# Nanobody Mutations against an IraD/Gp25-like Domain-Containing Protein

The target is an IraD/Gp25-like domain-containing protein from Silvanigrellales; the binder is a nanobody, and each chain is numbered sequentially.

Target sequence: MRNIYNILNTRSSLSCSDFQECSKLSAIHFGLPSITHLSMESKIERQLLCNLVEKSINAFEHRLNFINVDFTHYDSLKKEAKLSLKAEYNEDDIVLNLILKISIWEFIVYE

Starting binder sequence: QVQLQESGGGLVQAGGSLRLSCAASGSDLTNSIMGWYRQAPGKEREFVAAILGNIVTVYADSVKGRFTISRDNAKNTVYLQMNSLKPEDTAVYYCAVKDLDNGGKEYWGQGTQVTVSS

Modelled complex:
């Protein structure tokens, strides 16, 4: 979905900490905080990435419900992290594959 | 130039509680991952708990439900409330901080001993 791509590839004005603690994100916070210092080899930082993505999508993609983001795999040779977004859209379950390319810090979204 | 000072360790009977503190100085660490690791004699250092902000927490399975991590950003301090302590929790506990505003630089405390007697 194009909106998911825009959310994940626009940098929010908030830091990771402020973003996670903000009880109600508004349009001025649109996007995802900078994640360039997160290690995809760290279990904790993988969980942080998933939580940030979930919060951003919940805040800015109103057509999705019951959003769950999991970290599935990190390919250290390609420098790519793969996440899975599961949600409900118009009463249908959907699964999106999210690939974060570490070399450019850009998300690619696939059905 | 971040310095970490752990405190609150000691000797406690099984079933008891301790609260560890780790005060950080030298920088604003609001945008950081703060956590606790532990190392028993003859064993590898193992993850215990971590927190980002005051909301996102991760716990090792062996301590989930018994330990609670929290932080006070105004004091640059992270806490570990340890309840229902077991002899298996005996270890040196280390504070760790990853500063997300400073290239992800990692800092470690010198450790505080926790001993749980049966």
């Amino acid at each position: 979905m194009r909106n998911i791509y825009n959310i994940l590839n626009t940098r929010s004005s908030l830091s990771c900490s402020d973003f996670q603690e903000c009880s109600k994100l508004s349009a001025i916070h649109f996007g995802l905080p900078s994640i360039t210092h997160l290690s995809m080899e760290s279990k904790i930082e993988r969980q942080l990435l998933c939580n940030l993505v979930e919060k951003s999508i919940n805040a800015f993609e109103h057509r999705l419900n019951f959003i769950n983001v999991d970290f599935t795999h990190y390919d250290s040779l390609k420098k790519e992290a793969k996440l899975s977004l599961k949600a409900e859209y118009n009463e249908d379950d959907i699964v999106l594959n999210l690939i974060l390319k570490i070399s450019i810090w850009e998300f690619i979204v696939y059905e | 130039q971040v310095q970490l000072q752990e405190s609150g360790g000691g000797l406690v009977q099984a079933g008891g509680s301790l609260r560890l503190s780790c005060a950080a100085s030298g920088s604003d660490l609001t945008n950081s991952i703060m956590g606790w690791y532990r190392q028993a004699p003859g064993k590898e250092r193992e993850f215990v708990a971590a927190i980002l902000g005051n909301i996102v927490t991760v716990y090792a399975d062996s301590v989930k439900g018994r330990f609670t991590i929290s932080r006070d950003n105004a004091k640059n301090t992270v806490y570990l409330q340890m309840n229902s302590l077991k002899p298996e929790d005996t270890a040196v506990y280390y504070c760790a901080v990853k500063d997300l505003d400073n290239g992800g630089k990692e800092y470690w405390g010198q450790g505080t001993q926790v001993t749980v007697s049966s």

All structures and binding effects described here are computed predictions, not laboratory measurements.

## Trial 1: Asparagine in place of Leu52, glutamine in place of Leu100

This candidate, carrying both mutations, ranks far worse than the starting design, which remains the reference. In the starting design, the binder's Leu52, in CDR2, rests against the target's Cys16, Ser17 and Leu48. Leu100, in CDR3, makes only light contact with Cys16, His37, Leu38 and Leu48. With both changed, the model finds no dependable placement, so no new contacts can be read. A plausible reason is that polar amides are poor substitutes for greasy side chains beside Leu48, but the pair does not show which mutation does more harm.

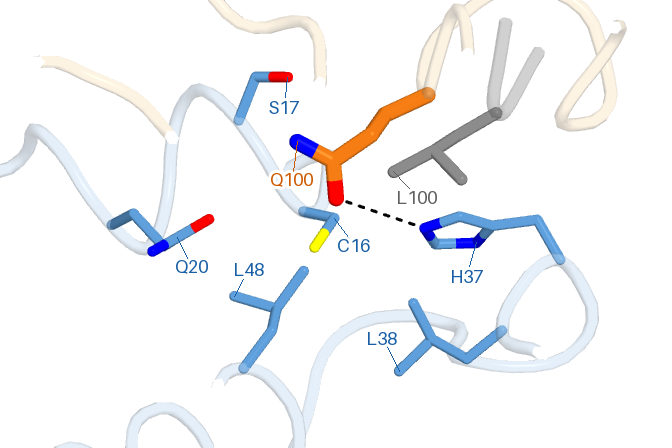
Glutamine in place of the binder's Leu100, with the old side chain in gray, the new one in orange and target residues including Cys16, His37, Leu38 and Leu48 in blue. The close-ups each come from a single predicted structure, whose polar contacts are dashed; some don't hold up in repeat predictions, and the text doesn't count them.

## Trial 2: Alanine in place of Gly103

By the score, this candidate is neither superior nor inferior to the best design so far, and the mutation is not carried forward. Gly103 sits in CDR3 and just grazes the target's His37. Alanine does the same. Adding one methyl group at the edge of the interface probably changes too little to matter.

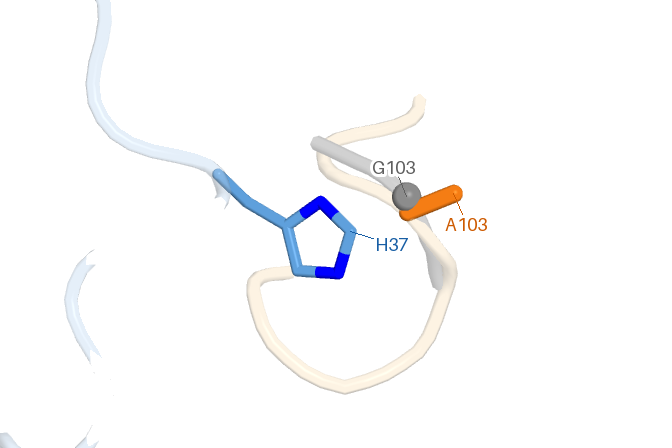
Alanine in place of the binder's Gly103, shown near the target's His37.

## Trial 3: Glutamine in place of Val58

The mutation is predicted to impair binding, so valine stays. Val58, in CDR2, lies against the target's Ile44 and Gln47. The glutamine candidate has no reliable modelled pose, and its contacts remain unknown. The likely difficulty is polarity: an amide is a weaker partner for the greasy Ile44 than valine is.

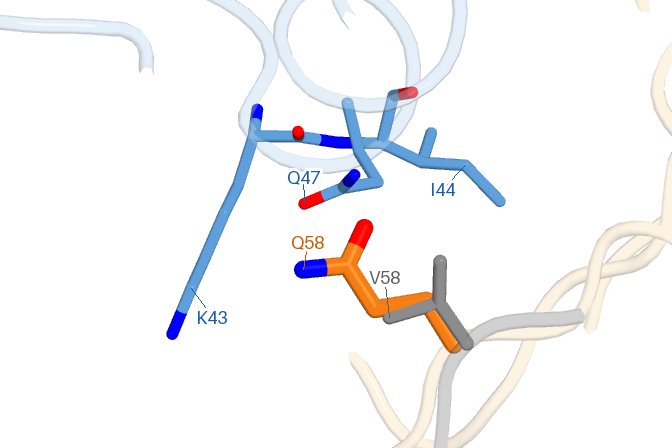
Glutamine in place of the binder's Val58, shown with the target's Lys43, Ile44 and Gln47.

## Trial 4: Serine in place of Thr30, asparagine in place of Gly104

Together these mutations rank far worse, and neither is kept. Thr30, in CDR1, uses its backbone to hydrogen-bond to the target's Ser17. Gly104, in CDR3, lightly touches His37. The model gives no trustworthy arrangement for the double mutant. The contacts cannot say which change is responsible, and the result on its own condemns neither.

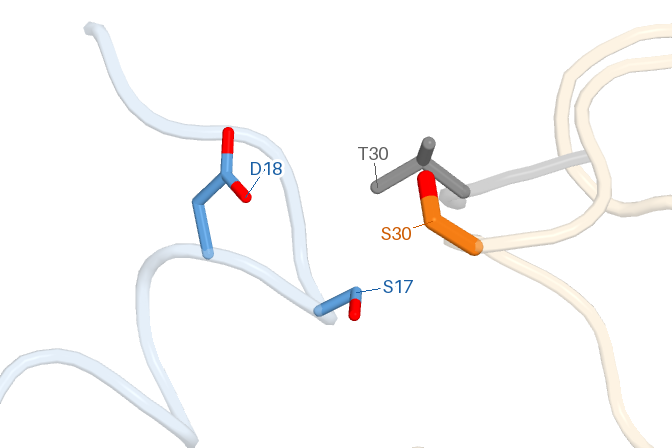
Serine in place of the binder's Thr30 in the double mutant, shown with the target's Ser17 and Asp18.

## Trial 5: Serine in place of Thr30

Tested alone, this mutation leaves the predicted ranking about the same, and the best design so far is still the starting one. Ser30 keeps the backbone hydrogen bond to the target's Ser17, while the binder's Leu100 gains contact with Cys16. Because the bond comes from the backbone, swapping one small hydroxyl side chain for another probably costs little. This also casts suspicion on Asn104 in the previous trial, alone or in combination with Ser30.

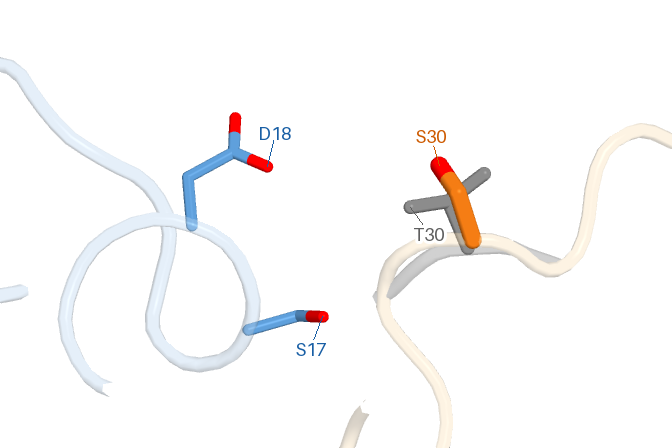
Serine in place of the binder's Thr30 as a single mutation, shown with the target's Ser17 and Asp18.

## Trial 6: Alanine in place of Gly53, arginine in place of Lys98

This candidate is far inferior by the score, and both positions revert. Gly53, in CDR2, brushes the target's Ser17 and Glu21. Lys98, in CDR3, does more: its side chain hydrogen-bonds to the backbone of His37, lies against Glu45 and forms a salt bridge with it. No confident placement emerges for the double mutant. Arginine keeps the positive charge, so loss of charge cannot be the explanation, and the contacts offer no other.

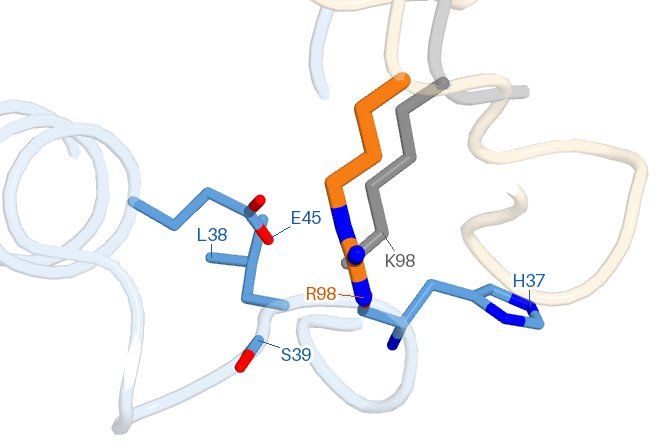
Arginine in place of the binder's Lys98, shown with the target's His37, Leu38, Ser39 and Glu45.

## Trial 7: Alanine in place of Gly53, alanine in place of Val58

The pair is predicted to improve binding, and both mutations enter the best design so far. Ala53 now rests on the target's Ser17 and Glu21, which glycine only brushed. Ala58 keeps Ile44, gives up Gln47 and reaches Lys43. Nearby, Ile33 and Val56 both gain contact with Ile44, and Val56 also meets Gln47. There are losses too: Leu52 leaves Ser17, and the backbone hydrogen bond from Asn54 to Glu21 disappears. Small nonpolar side chains may let the loop settle more closely here, though the credit cannot be divided between them.

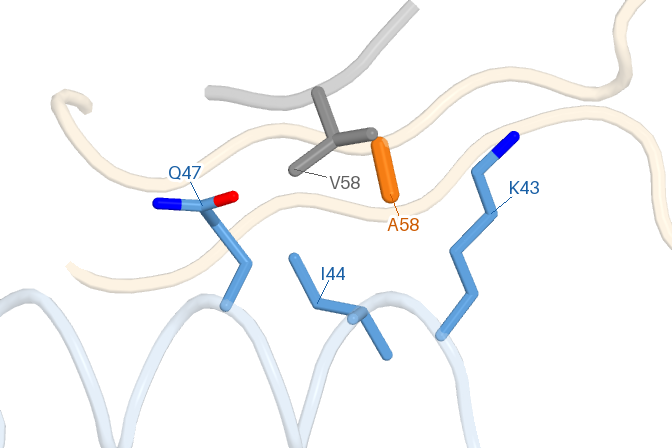
Alanine in place of the binder's Val58, shown with the target's Lys43, Ile44 and Gln47.

## Trial 8: Methionine in place of Gly104

This single mutation ranks far worse, so Gly104 is retained. The glycine makes only slight contact with the target's His37, and the methionine candidate has no dependable pose. Size is a reasonable suspect, since methionine puts a long side chain where there was none. The lost contact alone is too small to account for so large a drop.

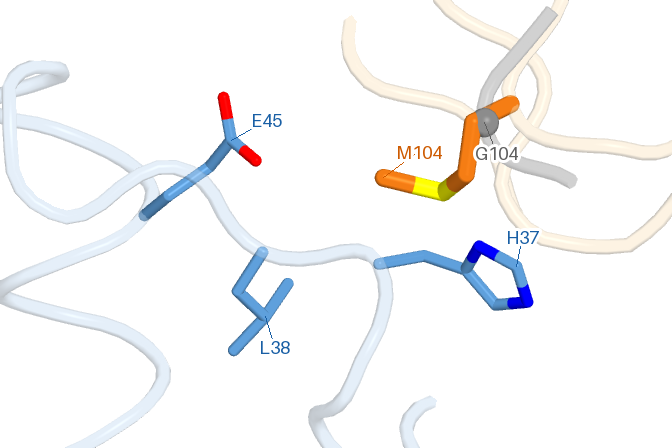
Methionine in place of the binder's Gly104, shown with the target's His37, Leu38 and Glu45.

## Trial 9: Methionine in place of Asn31, asparagine in place of Gly103

The double mutant is predicted to impair binding severely, and the best design so far is unchanged. Asn31, in CDR1, lies against the target's Ser15 and Ser17, and its side chain hydrogen-bonds to the backbone of Ser17. Gly103 grazes His37. The new pose is too uncertain to read. Methionine cannot replace asparagine's side-chain hydrogen bond, which may contribute, but Asn103 changes at the same time.

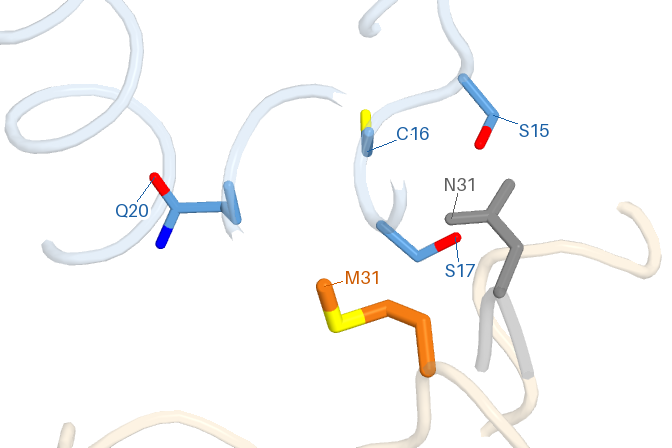
Methionine in place of the binder's Asn31, shown with the target's Ser15, Cys16, Ser17 and Gln20.

## Trial 10: Phenylalanine in place of Leu52

This candidate ranks far better, and Phe52 joins the best design so far. Leu52 had been resting on the target's Leu48 alone; Phe52 covers Cys16, Ser17 and Leu48. The binder's Leu100 also gains Leu38. In exchange, the backbone hydrogen bond from Thr30 to Ser17 and the contact between Val56 and Gln20 are lost. The broad aromatic ring probably buries more of this patch than leucine can, and as a single mutation it earns the credit itself.

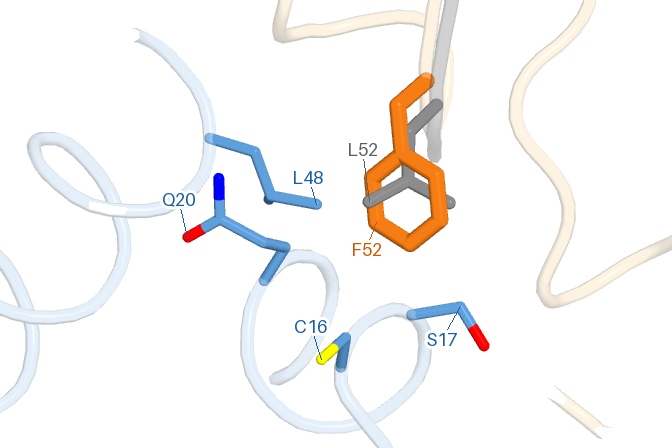
Phenylalanine in place of the binder's Leu52, shown with the target's Cys16, Ser17, Gln20 and Leu48.

## Trial 11: Leucine in place of Phe52, aspartate in place of Ala53

By the score this candidate is far inferior, and neither mutation is adopted. Leu52 retreats to the target's Leu48, losing Cys16 and Ser17. Ala53 had rested on Glu21; Asp53 instead meets Cys16, in a binding pose that differs overall. Returning to leucine gives up the aromatic coverage that helped in the previous trial. How much aspartate adds to the damage is not isolated.

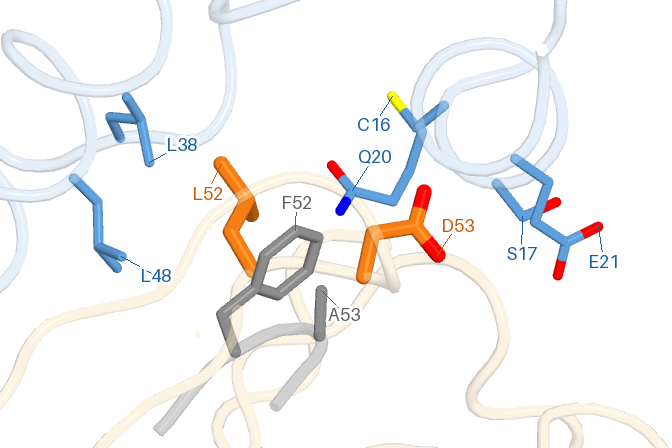
Leucine in place of the binder's Phe52 and aspartate in place of Ala53, shown with target residues including Cys16, Ser17, Glu21 and Leu48.

## Trial 12: Leucine in place of Asn31

The mutation ranks far worse, and asparagine stays. Asn31's side chain hydrogen-bonds to both the backbone and the side chain of the target's Ser17. Leu31 keeps only a hydrogen bond from its own backbone to Ser17, while adding contact with Glu21. Phe52 shifts from Cys16 to Gln20, Leu100 gains His37, Ala53 loses Glu21 and Val56 loses Leu48. The likely cost is polarity: leucine's side chain cannot hydrogen-bond to Ser17.

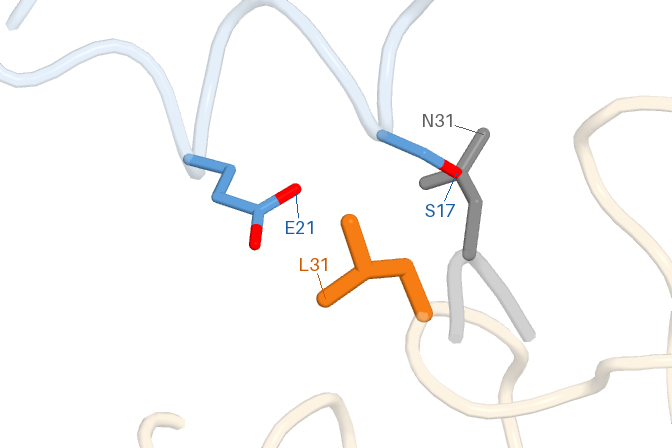
Leucine in place of the binder's Asn31, with the old binder laid onto the new pose and the target's Ser17 and Glu21 shown.

## Trial 13: Phenylalanine in place of Leu29, valine in place of Ala53

This pair is predicted to improve binding, and both mutations are carried forward. Residue 29, in CDR1, has no steady contact with the target before or after. At position 53, alanine rests on the target's Glu21, whereas valine covers both Ser17 and Glu21. Valine's extra bulk offers a plausible reason for the gain, but an indirect effect of Phe29 cannot be excluded.

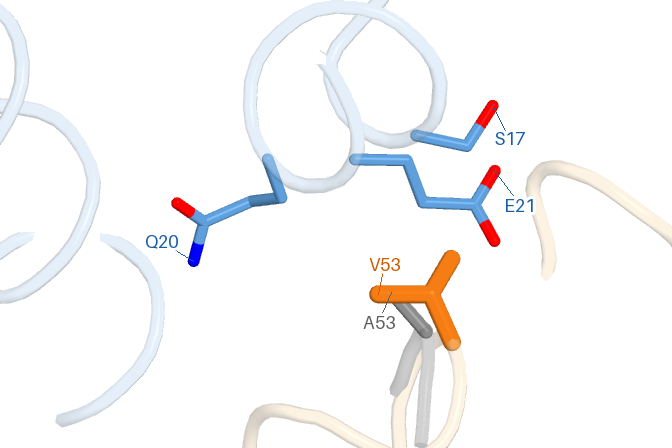
Valine in place of the binder's Ala53, shown with the target's Ser17, Gln20 and Glu21.

## Trial 14: Leucine in place of Val56, isoleucine in place of Gly103

The candidate ranks worse, and the best design so far keeps Val56 and Gly103. Val56, in CDR2, lies against the target's Ile44, Gln47, Leu48 and Asn51; Leu56 loses Asn51. Ile103 makes firmer contact with His37 than glycine did. Elsewhere, Phe47 loses Lys43 and Ile55 loses Glu21. The added bulk may disturb neighboring contacts, though the two mutations cannot be separated.

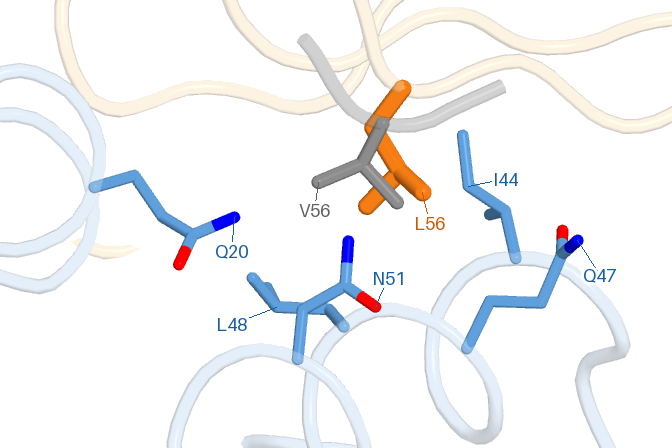
Leucine in place of the binder's Val56, shown with target residues including Ile44, Gln47, Leu48 and Asn51.

## Trial 15: Leucine in place of Phe52, glycine in place of Val53

Binding is predicted to be far weaker, so both residues revert. Leu52 touches only the target's Leu48, without Cys16 or Ser17, and Gly53 merely skims Ser17 and Glu21. Asn31 loses its hydrogen bond to the Ser17 side chain, Val56 loses Leu48 and Leu100 loses Leu38. Less nonpolar surface at two adjacent positions fits the decline, but their shares remain unknown.

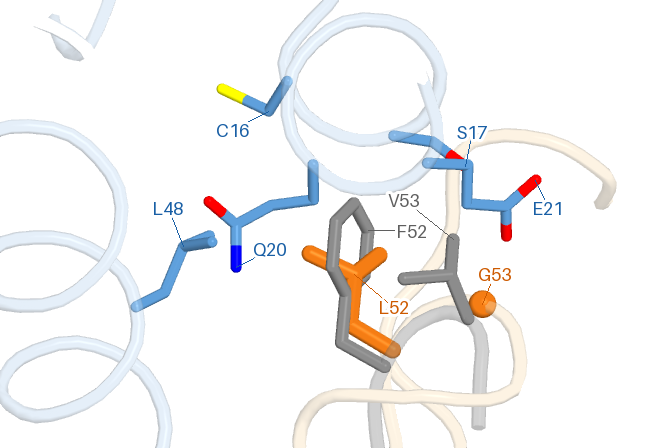
Leucine in place of the binder's Phe52 and glycine in place of Val53, shown with target residues including Cys16, Ser17, Glu21 and Leu48.

## Trial 16: Leucine in place of Lys98

This candidate is far inferior by the score, and Lys98 is kept. The lysine forms a salt bridge with the target's Glu45, lies along it, and hydrogen-bonds through its side chain to the backbone of His37. The leucine version has no reliable pose. Leucine is uncharged and cannot form that salt bridge, a likely reason for the loss.

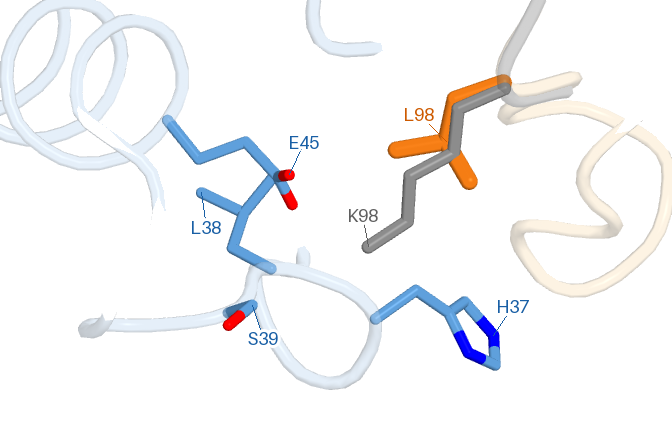
Leucine in place of the binder's Lys98, laid onto the earlier design's pose, with the target's His37, Leu38, Ser39 and Glu45 shown.

## The best design overall

The best design is the one established in Trial 13. It carries Phe29, Phe52, Val53 and Ala58, and is predicted to bind far better than the starting design.

Best binder sequence: QVQLQESGGGLVQAGGSLRLSCAASGSDFTNSIMGWYRQAPGKEREFVAAIFVNIVTAYADSVKGRFTISRDNAKNTVYLQMNSLKPEDTAVYYCAVKDLDNGGKEYWGQGTQVTVSS

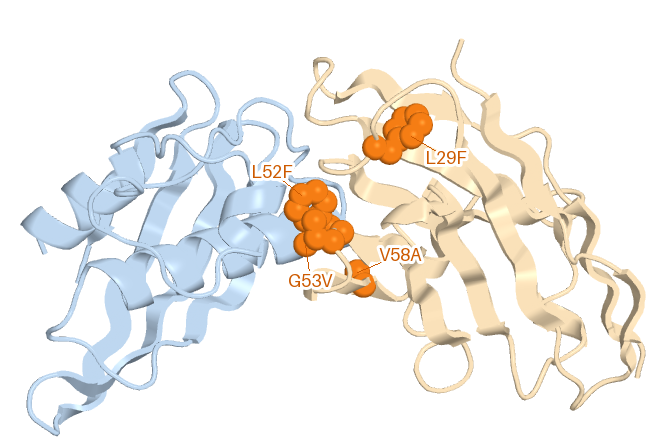
The whole complex, with the target in pale blue, the binder in pale orange and the side chains that differ from the start as orange spheres.

## What this target wants from a binder

The predictions favor a broad aromatic side chain at position 52, over the target's Cys16, Ser17 and Leu48. Phenylalanine is clearly preferred to leucine there, and asparagine appears only in a failed pair. Beside it, position 53 seems to suit a compact nonpolar residue near Ser17 and Glu21. Alanine and then valine both arrive in improving pairs, so their individual shares are uncertain.

Polar contacts matter at two other places. Position 31 favors asparagine, whose side chain hydrogen-bonds to Ser17; leucine is far worse alone, and methionine fails in a pair. Position 98 favors lysine, facing Glu45 and His37. Leucine fails there alone, and arginine fails alongside Ala53, so positive charge by itself may not be enough.

Near Ile44, position 58 favors a small nonpolar side chain over glutamine, although alanine's benefit is known only in combination. Valine at 56 is the safer choice, since leucine has been tried only in a losing pair. At position 30, serine and threonine are nearly interchangeable.

In CDR3, the predictions favor keeping Gly104: methionine is far worse alone, and asparagine fails beside the otherwise neutral Ser30. Gly103 tolerates alanine, while larger residues there appear only in losing pairs. The main things to avoid are polar replacements on the greasy patch, greasy replacements for Asn31 or Lys98, and added bulk at Gly104.